# Interface mutations in a nanobody designed against an AraC/XylS-type protein

The starting design was a 118-residue nanobody modelled against an HTH araC/xylS-type domain-containing protein from Gammaproteobacteria.

Target sequence: MNQYDTILALLGWIESNLTKRLTIERVSDKSGYTKFHLQRMFKSVTGRSICAYIRGRQLSMAAMELRMTKRPIIDIAAAWHFDSQQSFTRAFKKQFGYTPARYRKSDDWELEGMEIPLYLVSVDVAACISK

Starting nanobody sequence: QVQLQESGGGLVQAGGSLRLSCAASGSISRFLFMGWYRQAPGKEREFVAAIFSNGYTLYADSVKGRFTISRDNAKNTVYLQMNSLKPEDTAVYYCAVPDAVRSARMYWGQGTQVTVSS

Modelled complex:
């Protein structure tokens, strides 16, 4: 199995486990590679750091939940393993340009800031959008 | 193009149950999510439930605890189990998937009528 196929399989596993606390240690253990080799290989294939990708995906799931439900923002933040609503708000605003509250109230469905699961797109396309 | 076929609607008394099905023309694991929406006469279409490619589920507050969304990847089918039905659940129920992974556009089914009598 070549390097690209290995990373594609890992992306699928990451996506299936997004609701968990995904540390570099857990991902490294799953992959069978050291943290150093995994980080190099992941960035080489995807153009992204593995931790930034995971957090971006988790924030994107939270964004969908904000738009689809009336669930309290603090509960959404907790479900995605943020230590506080304040830390969630800061990270969310950095990725989407809006606070969670403002994003929820938006009339238009906006995809800016949305991190798309890389296993659903080709590695070539994913490499292009990661830069 | 995506083809969606809904079934399972009908007339049921309050407190009853129905199971809606939505069969897709391709692998449902390729969609970011598959969802159910509903529209009552004179009202805007509203979100009911979604199941994401990673298995995560979301529910509107009005149905949480009563409705369960699930999928069968082998049959390319998504289900909505509706228990403890109320007259306010009366609506046309639509299955929907996003047009593409990055698109805000949705493909919609034809809809299936659910009528809950008191």
């Amino acid at each position: 199995m070549n390097q690209y196929d290995t990373i594609l399989a890992l992306l699928g596993w990451i996506e299936s486990n997004l609701t968990k606390r995904l540390t570099i240690e857990r991902v490294s253990d799953k992959s069978g590679y050291t943290k150093f080799h995994l980080q190099r290989m992941f960035k080489s294939v995807t153009g992204r750091s593995i931790c930034a990708y995971i957090r971006g995906r988790q924030l994107s799931m939270a964004a969908m939940e904000l738009r689809m439900t009336k669930r309290p923002i603090i509960d959404i933040a907790a479900a995605w393993h943020f230590d506080s609503q304040q830390s969630f708000t800061r990270a969310f605003k950095k990725q989407f340009g809006y606070t969670p509250a403002r994003y929820r109230k938006s009339d238009d469905w906006e995809l800016e800031g949305m991190e798309i699961p890389l296993y659903l797109v080709s590695v070539d396309v994913a490499a292009c959008i990661s830069k | 193009q995506v083809q969606l076929q809904e079934s399972g609607g009908g007339l049921v008394q309050a407190g009853g149950s129905l199971r809606l099905s939505c069969a897709a023309s391709g692998s449902i694991s390729r969609f970011l999510f598959m969802g159910w929406y509903r529209q009552a006469p004179g009202k805007e279409r509203e979100f009911v439930a979604a199941i994401f490619s990673n298995g995560y589920t979301l529910y509107a507050d009005s149905v949480k605890g009563r409705f369960t969304i699930s999928r069968d990847n082998a049959k390319n089918t998504v289900y909505l189990q509706m228990n403890s039905l109320k007259p306010e659940d009366t609506a046309v129920y639509y299955c929907a998937v996003p047009d593409a992974v990055r698109s805000a556009r949705m493909y919609w089914g034809q809809g299936t009528q659910v009528t809950v009598s008191s």

All structures and binding outcomes were computed, not measured. Numbering runs sequentially along each chain and follows no antibody scheme.

The nanobody sat on a largely hydrophobic surface. Its Leu32, Phe33, Phe47 and Phe52 covered a helical patch formed by target Met61, Met64 and Met68. In CDR2, Tyr56 lay against target Thr19, Met61 and Trp80, while Ser53, Asn54 and Tyr56 hydrogen-bonded to target Tyr119, Glu15 and Glu65, respectively. CDR3 reached the target loop residues Trp109 and Ile116. Each variant was compared with the parent sequence, meaning the best design up to that point.

## A104L+M106L

With A104L+M106L engineered into the nanobody, the target was predicted to find it a tighter partner. Ala104 had touched only target Trp109, whereas Leu104 also reached Leu111 and Met114. Binder position 106 made no lasting contact in either form. Fuller coverage of the hydrophobic loop was a plausible explanation, although the mutations were not separated. Both were carried forward.

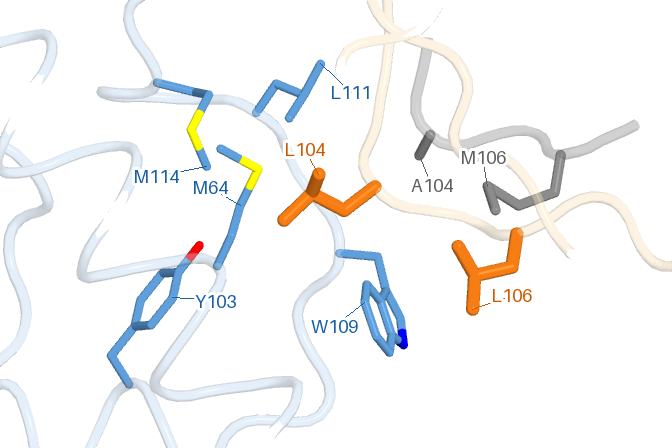
A104L+M106L, with old side chains in gray, new ones in orange, and target Met64, Tyr103, Trp109, Leu111 and Met114 in blue. In every panel, a dashed line is a polar contact in that particular model; the text goes by what most predictions agree on, which may be fewer bonds.

## R30L+D99M

Per the model, binding after R30L+D99M moved neither up nor down appreciably. Leu30 rested on target Leu120, which Arg30 had only grazed, and position 99 stayed off the interface. Binder Val101 gained contact with target Ile116, and binder Arg105 formed a salt bridge with target Glu110. These additions brought no evident benefit, and the parent sequence was kept.

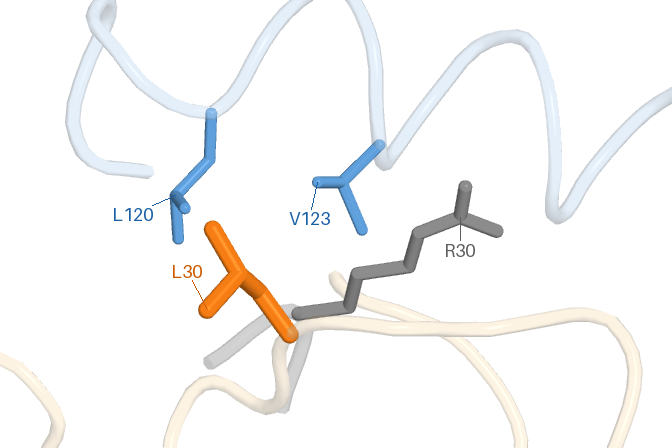
R30L beside target Leu120 and Val123.

## F52M+D99V

Model output for F52M+D99V showed severely impaired binding. Met52 touched target Met61, Met64 and Met68, as Phe52 had, position 99 remained unengaged, and binder Phe33 gained target Trp109. The contacts therefore did not explain the loss. A rigid aromatic ring may have suited the flexible methionines better than another methionine did.

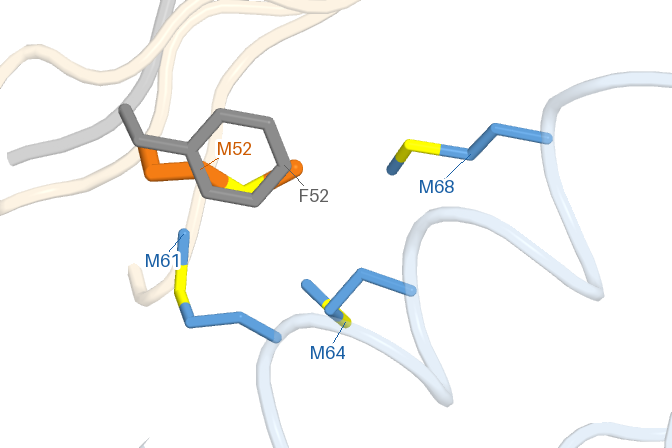
F52M against target Met61, Met64 and Met68.

## F33L+F52R

With F33L+F52R in place, predicted binding was far weaker than for the parent sequence. Both phenylalanines had lain on target Met64 and Met68, with Phe52 also on Met61, and the variant could not be placed reliably. Removing both rings while bringing a charge to this nonpolar patch probably undermined the core of the interface.

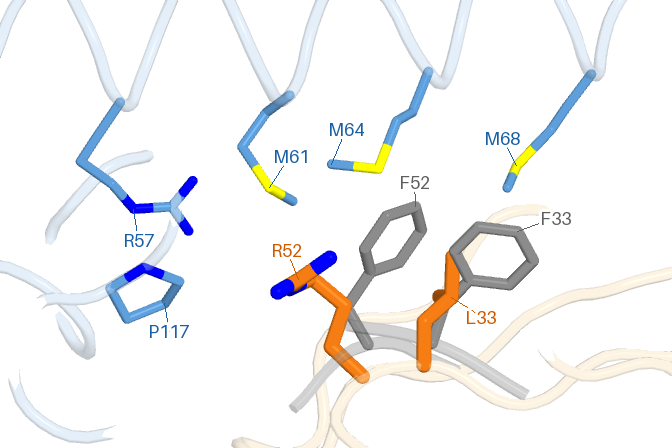
F33L+F52R superimposed on the parent pose, near target Met61, Met64 and Met68.

## L32G+N54R

Introducing L32G+N54R made the nanobody a much looser predicted partner. Leu32 had contacted target Pro117, and Asn54 had hydrogen-bonded to target Glu15. The variant had no dependable binding geometry. Although arginine can pair with glutamate, it may have been too long for this site, while glycine removed a packing side chain and may have loosened CDR1.

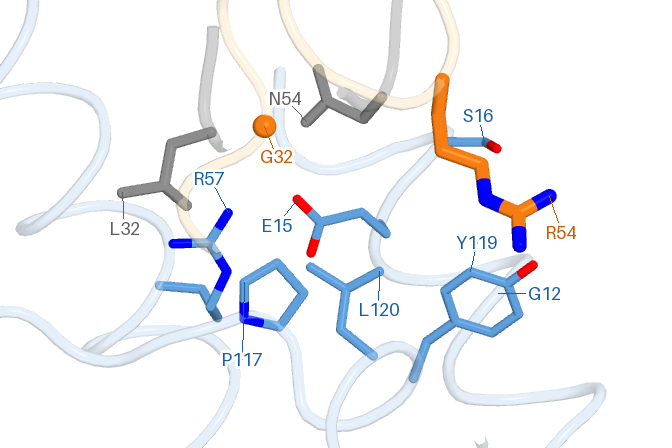
L32G+N54R with target Glu15, Arg57, Pro117 and Tyr119.

## Y56L+V101L

Modelled binding moved sharply downward after Y56L+V101L. Tyr56 had spanned target Thr19, Met61 and Trp80, but Leu56 kept only Thr19. Leu101 reached target Ile116, where the parent's Val101 had no stable contact. That gain apparently could not offset the loss of the broad aromatic surface.

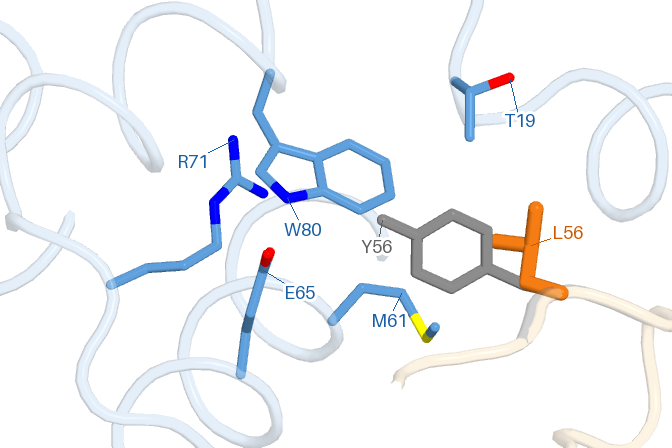
Y56L near target Thr19, Met61 and Trp80.

## L32N+S103V

For L32N+S103V, the model reported impaired binding. Leu32 had rested on target Pro117, whereas Asn32 merely brushed it and Arg57. Val103 exchanged serine's marginal contact with target Leu111 for packing against Trp109, and binder Val101 gained target Ile116. A polar amide at position 32 probably cost more than CDR3 recovered.

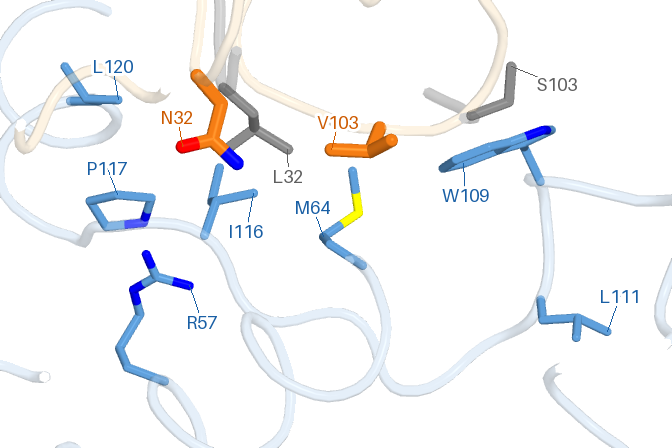
L32N+S103V with target Arg57, Trp109, Leu111 and Pro117.

## F33M+L104W

With F33M+L104W, computed binding was much weaker than for the parent sequence. Trp104 retained the leucine's partners and added target Met64 and a main-chain hydrogen bond to target Trp109. However, Met33 kept target Met68 but lost Met64, and binder Phe52 lost target Met68. Disturbed packing on the methionine patch was a likely cause, whether from the missing ring or the bulky tryptophan.

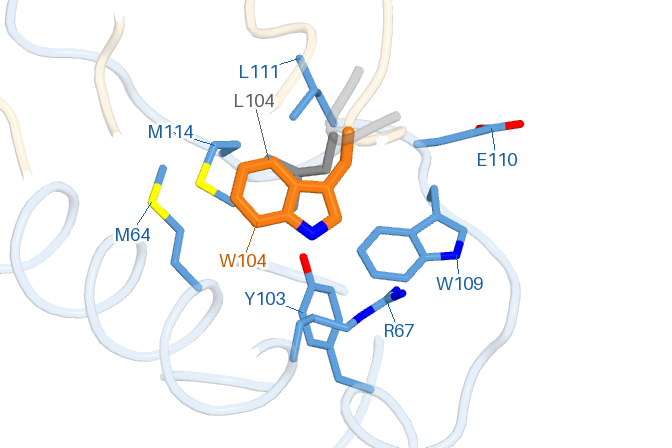
L104W among target Met64, Trp109, Leu111 and Met114.

## L32A+L104P+R105F

The target was predicted to find the L32A+L104P+R105F variant a far looser partner. Leu32 had covered target Pro117, and Leu104 target Trp109, Leu111 and Met114, while Arg105 had no consistent partner. No trustworthy pose emerged. Losing both leucines presumably removed useful hydrophobic surface, and proline may also have distorted CDR3.

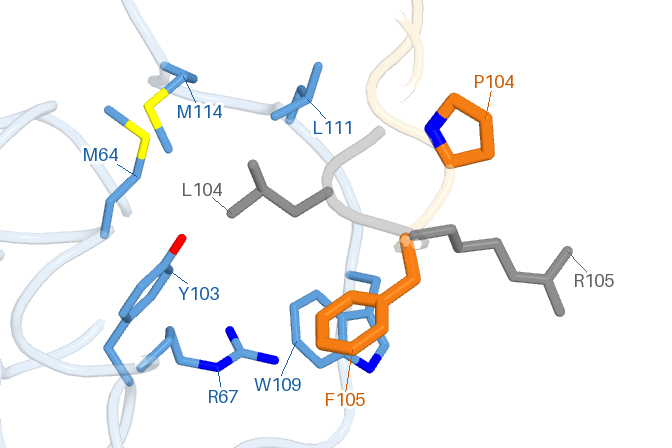
L104P+R105F overlaid on the parent pose, near target Trp109, Leu111 and Met114.

## R30I+Y56W+S103M

Per the model, binding fell steeply after R30I+Y56W+S103M, and the variant's position on the target was uncertain. Arg30 and Ser103 had only skimmed target Leu120 and Leu111, respectively, whereas Tyr56 had been seated on target Thr19, Met61 and Trp80. A poor fit of the larger indole was thus a reasonable but unconfirmed explanation.

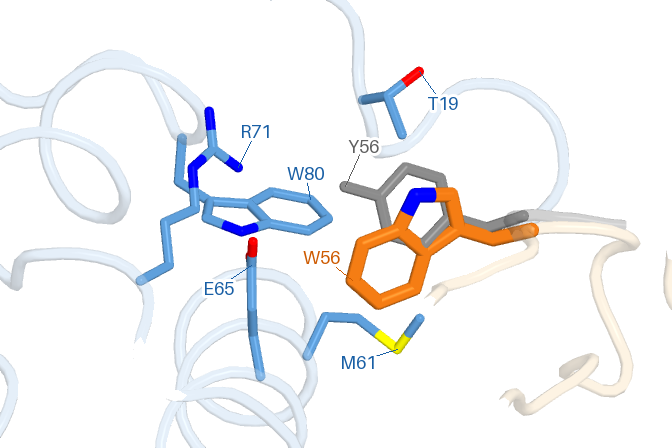
Y56W beside target Thr19, Met61, Glu65 and Trp80.

## F52Y+L106A

Model output for F52Y+L106A indicated greatly impaired binding, in a different pose. Tyr52 left the target methionines, hydrogen-bonding to target Glu65 and lying against Arg71. Ala106 met target Met68, where Leu106 had been unengaged. The added hydroxyl may have been hard to bury in the nonpolar site that phenylalanine had occupied.

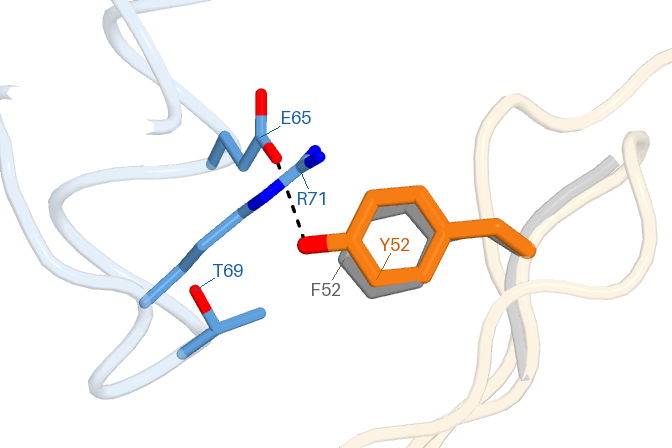
F52Y with target Glu65, Thr69 and Arg71, the parent binder being superimposed on the new pose.

## R30N+P98L+R102S

With R30N+P98L+R102S in place, predicted binding was stronger than for the parent sequence. Leu98 packed against target Leu111, where proline had made no stable contact, and binder Phe33 gained target Trp109. Asn30 grazed target Leu120 as arginine had, and Ser102 gave up a faint contact with target Leu111. The new packing, the removal of two little-used charges, or both may have helped. All three mutations were carried forward.

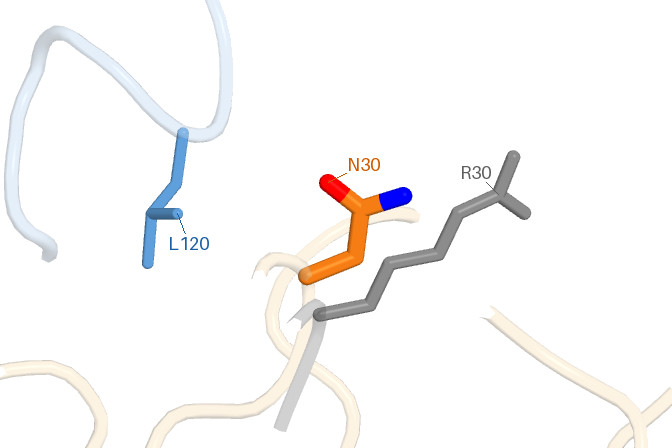
R30N next to target Leu120.

## F31L+N54S+L104M

Engineering in F31L+N54S+L104M gave a much looser predicted partner than the new parent sequence. Asn54 had hydrogen-bonded to both the side chain and the backbone of target Glu15, whereas Ser54 touched it without bonding. Leu31 lost a slight contact with target Leu120. Met104 kept target Ile116, the partner of Leu104 in this parent, and added Leu111 and Met114. Serine's shorter reach offered the simplest explanation.

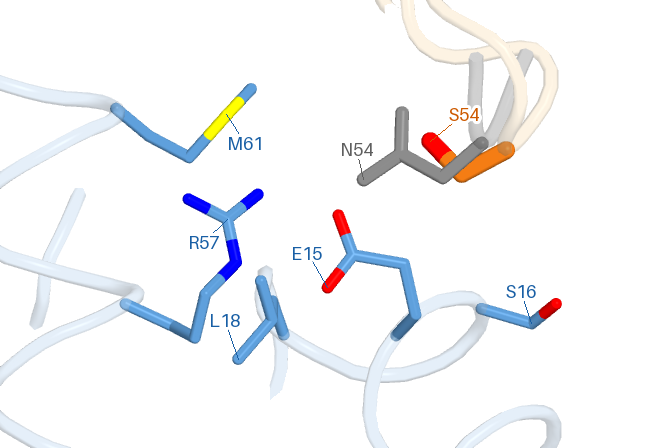
N54S near target Glu15, Ser16 and Leu18.

## A100V+V101G

After A100V+V101G, modelled binding stayed about level. Val100 settled on target Ile116, replacing alanine's glancing contacts with Ile116, Leu120 and Val121. Gly101 lost valine's light touch on target Leu120. These small changes may have cancelled or mattered little, and the parent sequence was retained.

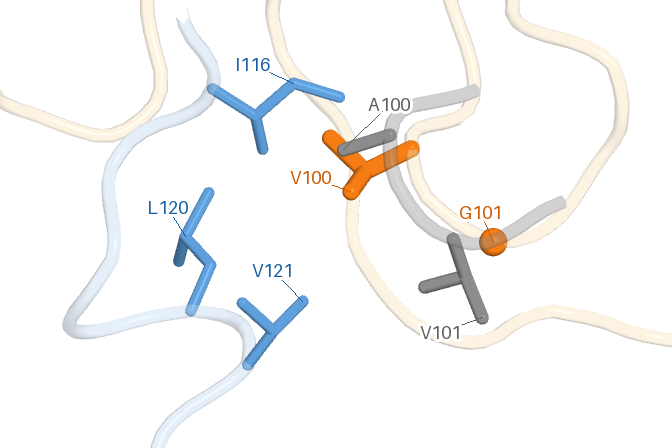
A100V+V101G with target Ile116, Leu120 and Val121.

## L98F+L104I

The model returned impaired binding for L98F+L104I. Phe98 remained on target Leu111, while position 104 shifted from target Ile116 to that same leucine. Both side chains stayed hydrophobic, suggesting that shape mattered: a larger ring and a β-branched residue may have fitted poorly around one partner.

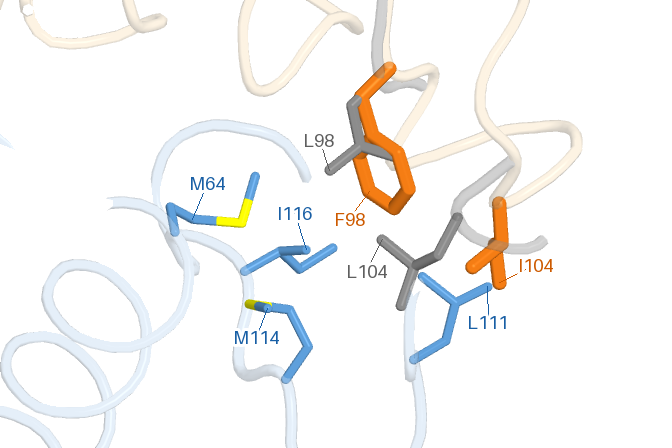
L98F+L104I near target Leu111, Met114 and Ile116.

## Y56R+A100D

With Y56R+A100D, binding was expected to be far weaker than for the parent sequence, and no reliable pose was found. Tyr56 had covered target Thr19, Met61 and Trp80, and Ala100 had bordered target Ile116, Leu120 and Val121. Both mutations brought charge to mostly nonpolar surroundings, where shedding water was probably costly.

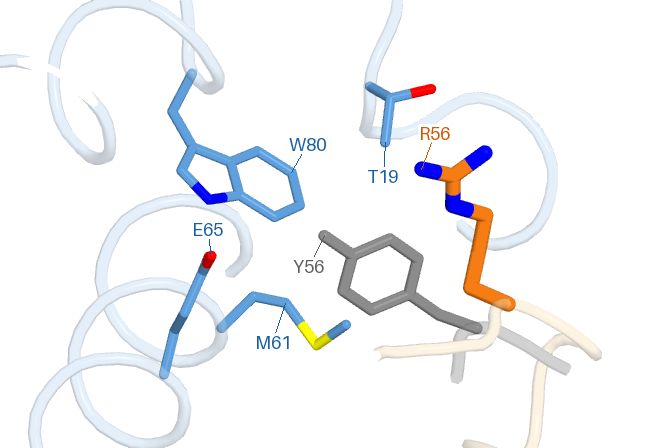
Y56R with target Thr19, Met61, Glu65 and Trp80.

## S53D+L58Y

Once S53D+L58Y was introduced, the nanobody became a far looser predicted partner. Asp53 kept serine's contact with target Leu120 and hydrogen-bonded to Tyr119, while Tyr58 kept target Glu65 and added Met61. Elsewhere, binder Leu32, Asn54 and Tyr56 lost, respectively, target Met64, the bond to the Glu15 backbone, and Trp80. The larger side chains seemed to gain contacts at their neighbours' expense.

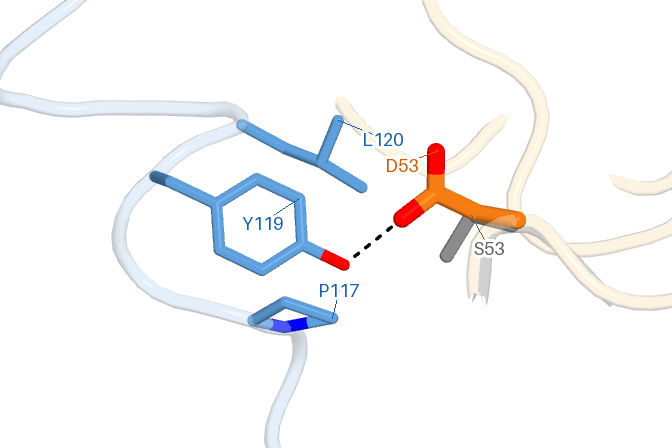
S53D beside target Pro117, Tyr119 and Leu120.

## D99L+V101G

Per the model, binding moved upward after D99L+V101G. Leu99, like aspartate, had no persistent contact, and position 101 traded a marginal contact with target Leu120 for one with Leu111. Binder Leu104 gained target Trp109 and Glu110, and binder Leu58 gained target Thr69. Meanwhile, binder Leu32 and Ala50 lost target Pro117 and Met68, respectively, and Asn54 lost its bond to the target Glu15 backbone. The benefit was probably indirect, perhaps through a reshaped CDR3. Both mutations were kept.

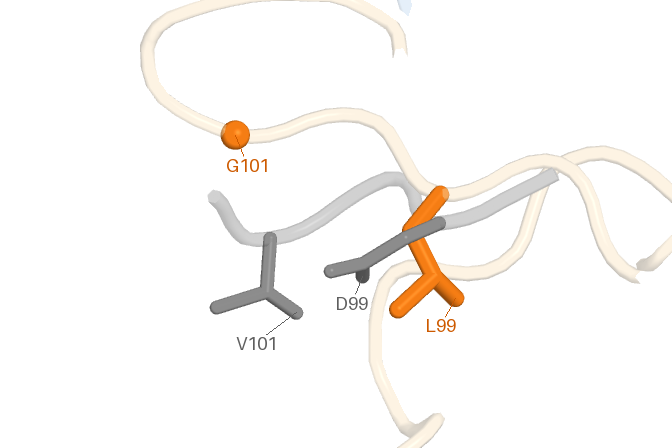
D99L+V101G, with the parent binder superimposed on the new pose and no target residue near enough to be drawn.

## Final design: R30N+P98L+D99L+V101G+R102S+A104L+M106L

The best design overall was predicted to bind far better than the starting nanobody, and its interface was modelled with confidence.

Final sequence: QVQLQESGGGLVQAGGSLRLSCAASGSISNFLFMGWYRQAPGKEREFVAAIFSNGYTLYADSVKGRFTISRDNAKNTVYLQMNSLKPEDTAVYYCAVLLAGSSLRLYWGQGTQVTVSS

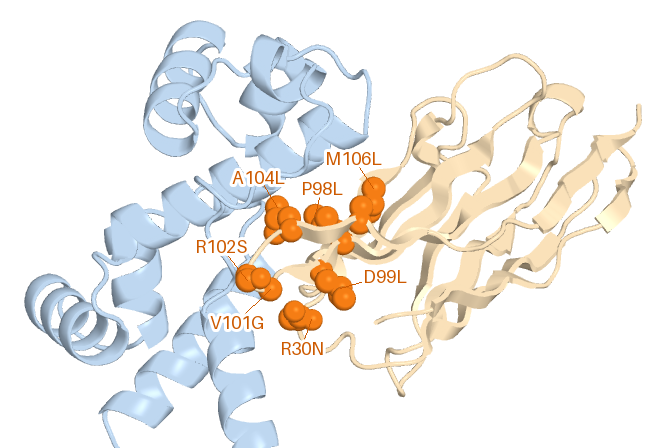
The final complex, with the target in pale blue, the binder in pale orange and side chains differing from the start as orange spheres.

The predictions favored an aromatic core in the binder: Phe33 and Phe52 on the target's methionine patch, supported by Phe47, and Tyr56 across target Thr19, Met61 and Trp80. Around it, they favored a hydrophobic Leu32, the hydrogen-bonding amide of Asn54 at target Glu15, and keeping Ser53 and Leu58 at their original size. Every improvement involved CDR3, where Leu98, Leu104 and Leu106 finally gathered on target Trp109, with Leu104 extending to Glu110, Leu111 and Met114.

Because mutations were always combined, these preferences remained inferences. Predicted binding suffered in variants that replaced the core rings, even with other aromatics, shortened or polarized Leu32, or brought charge to nonpolar sites. Extra contacts alone were no guarantee of improvement. Overall, the predictions favored leaving the CDR1 and CDR2 core intact and fitting leucines from CDR3 against the target's hydrophobic loop.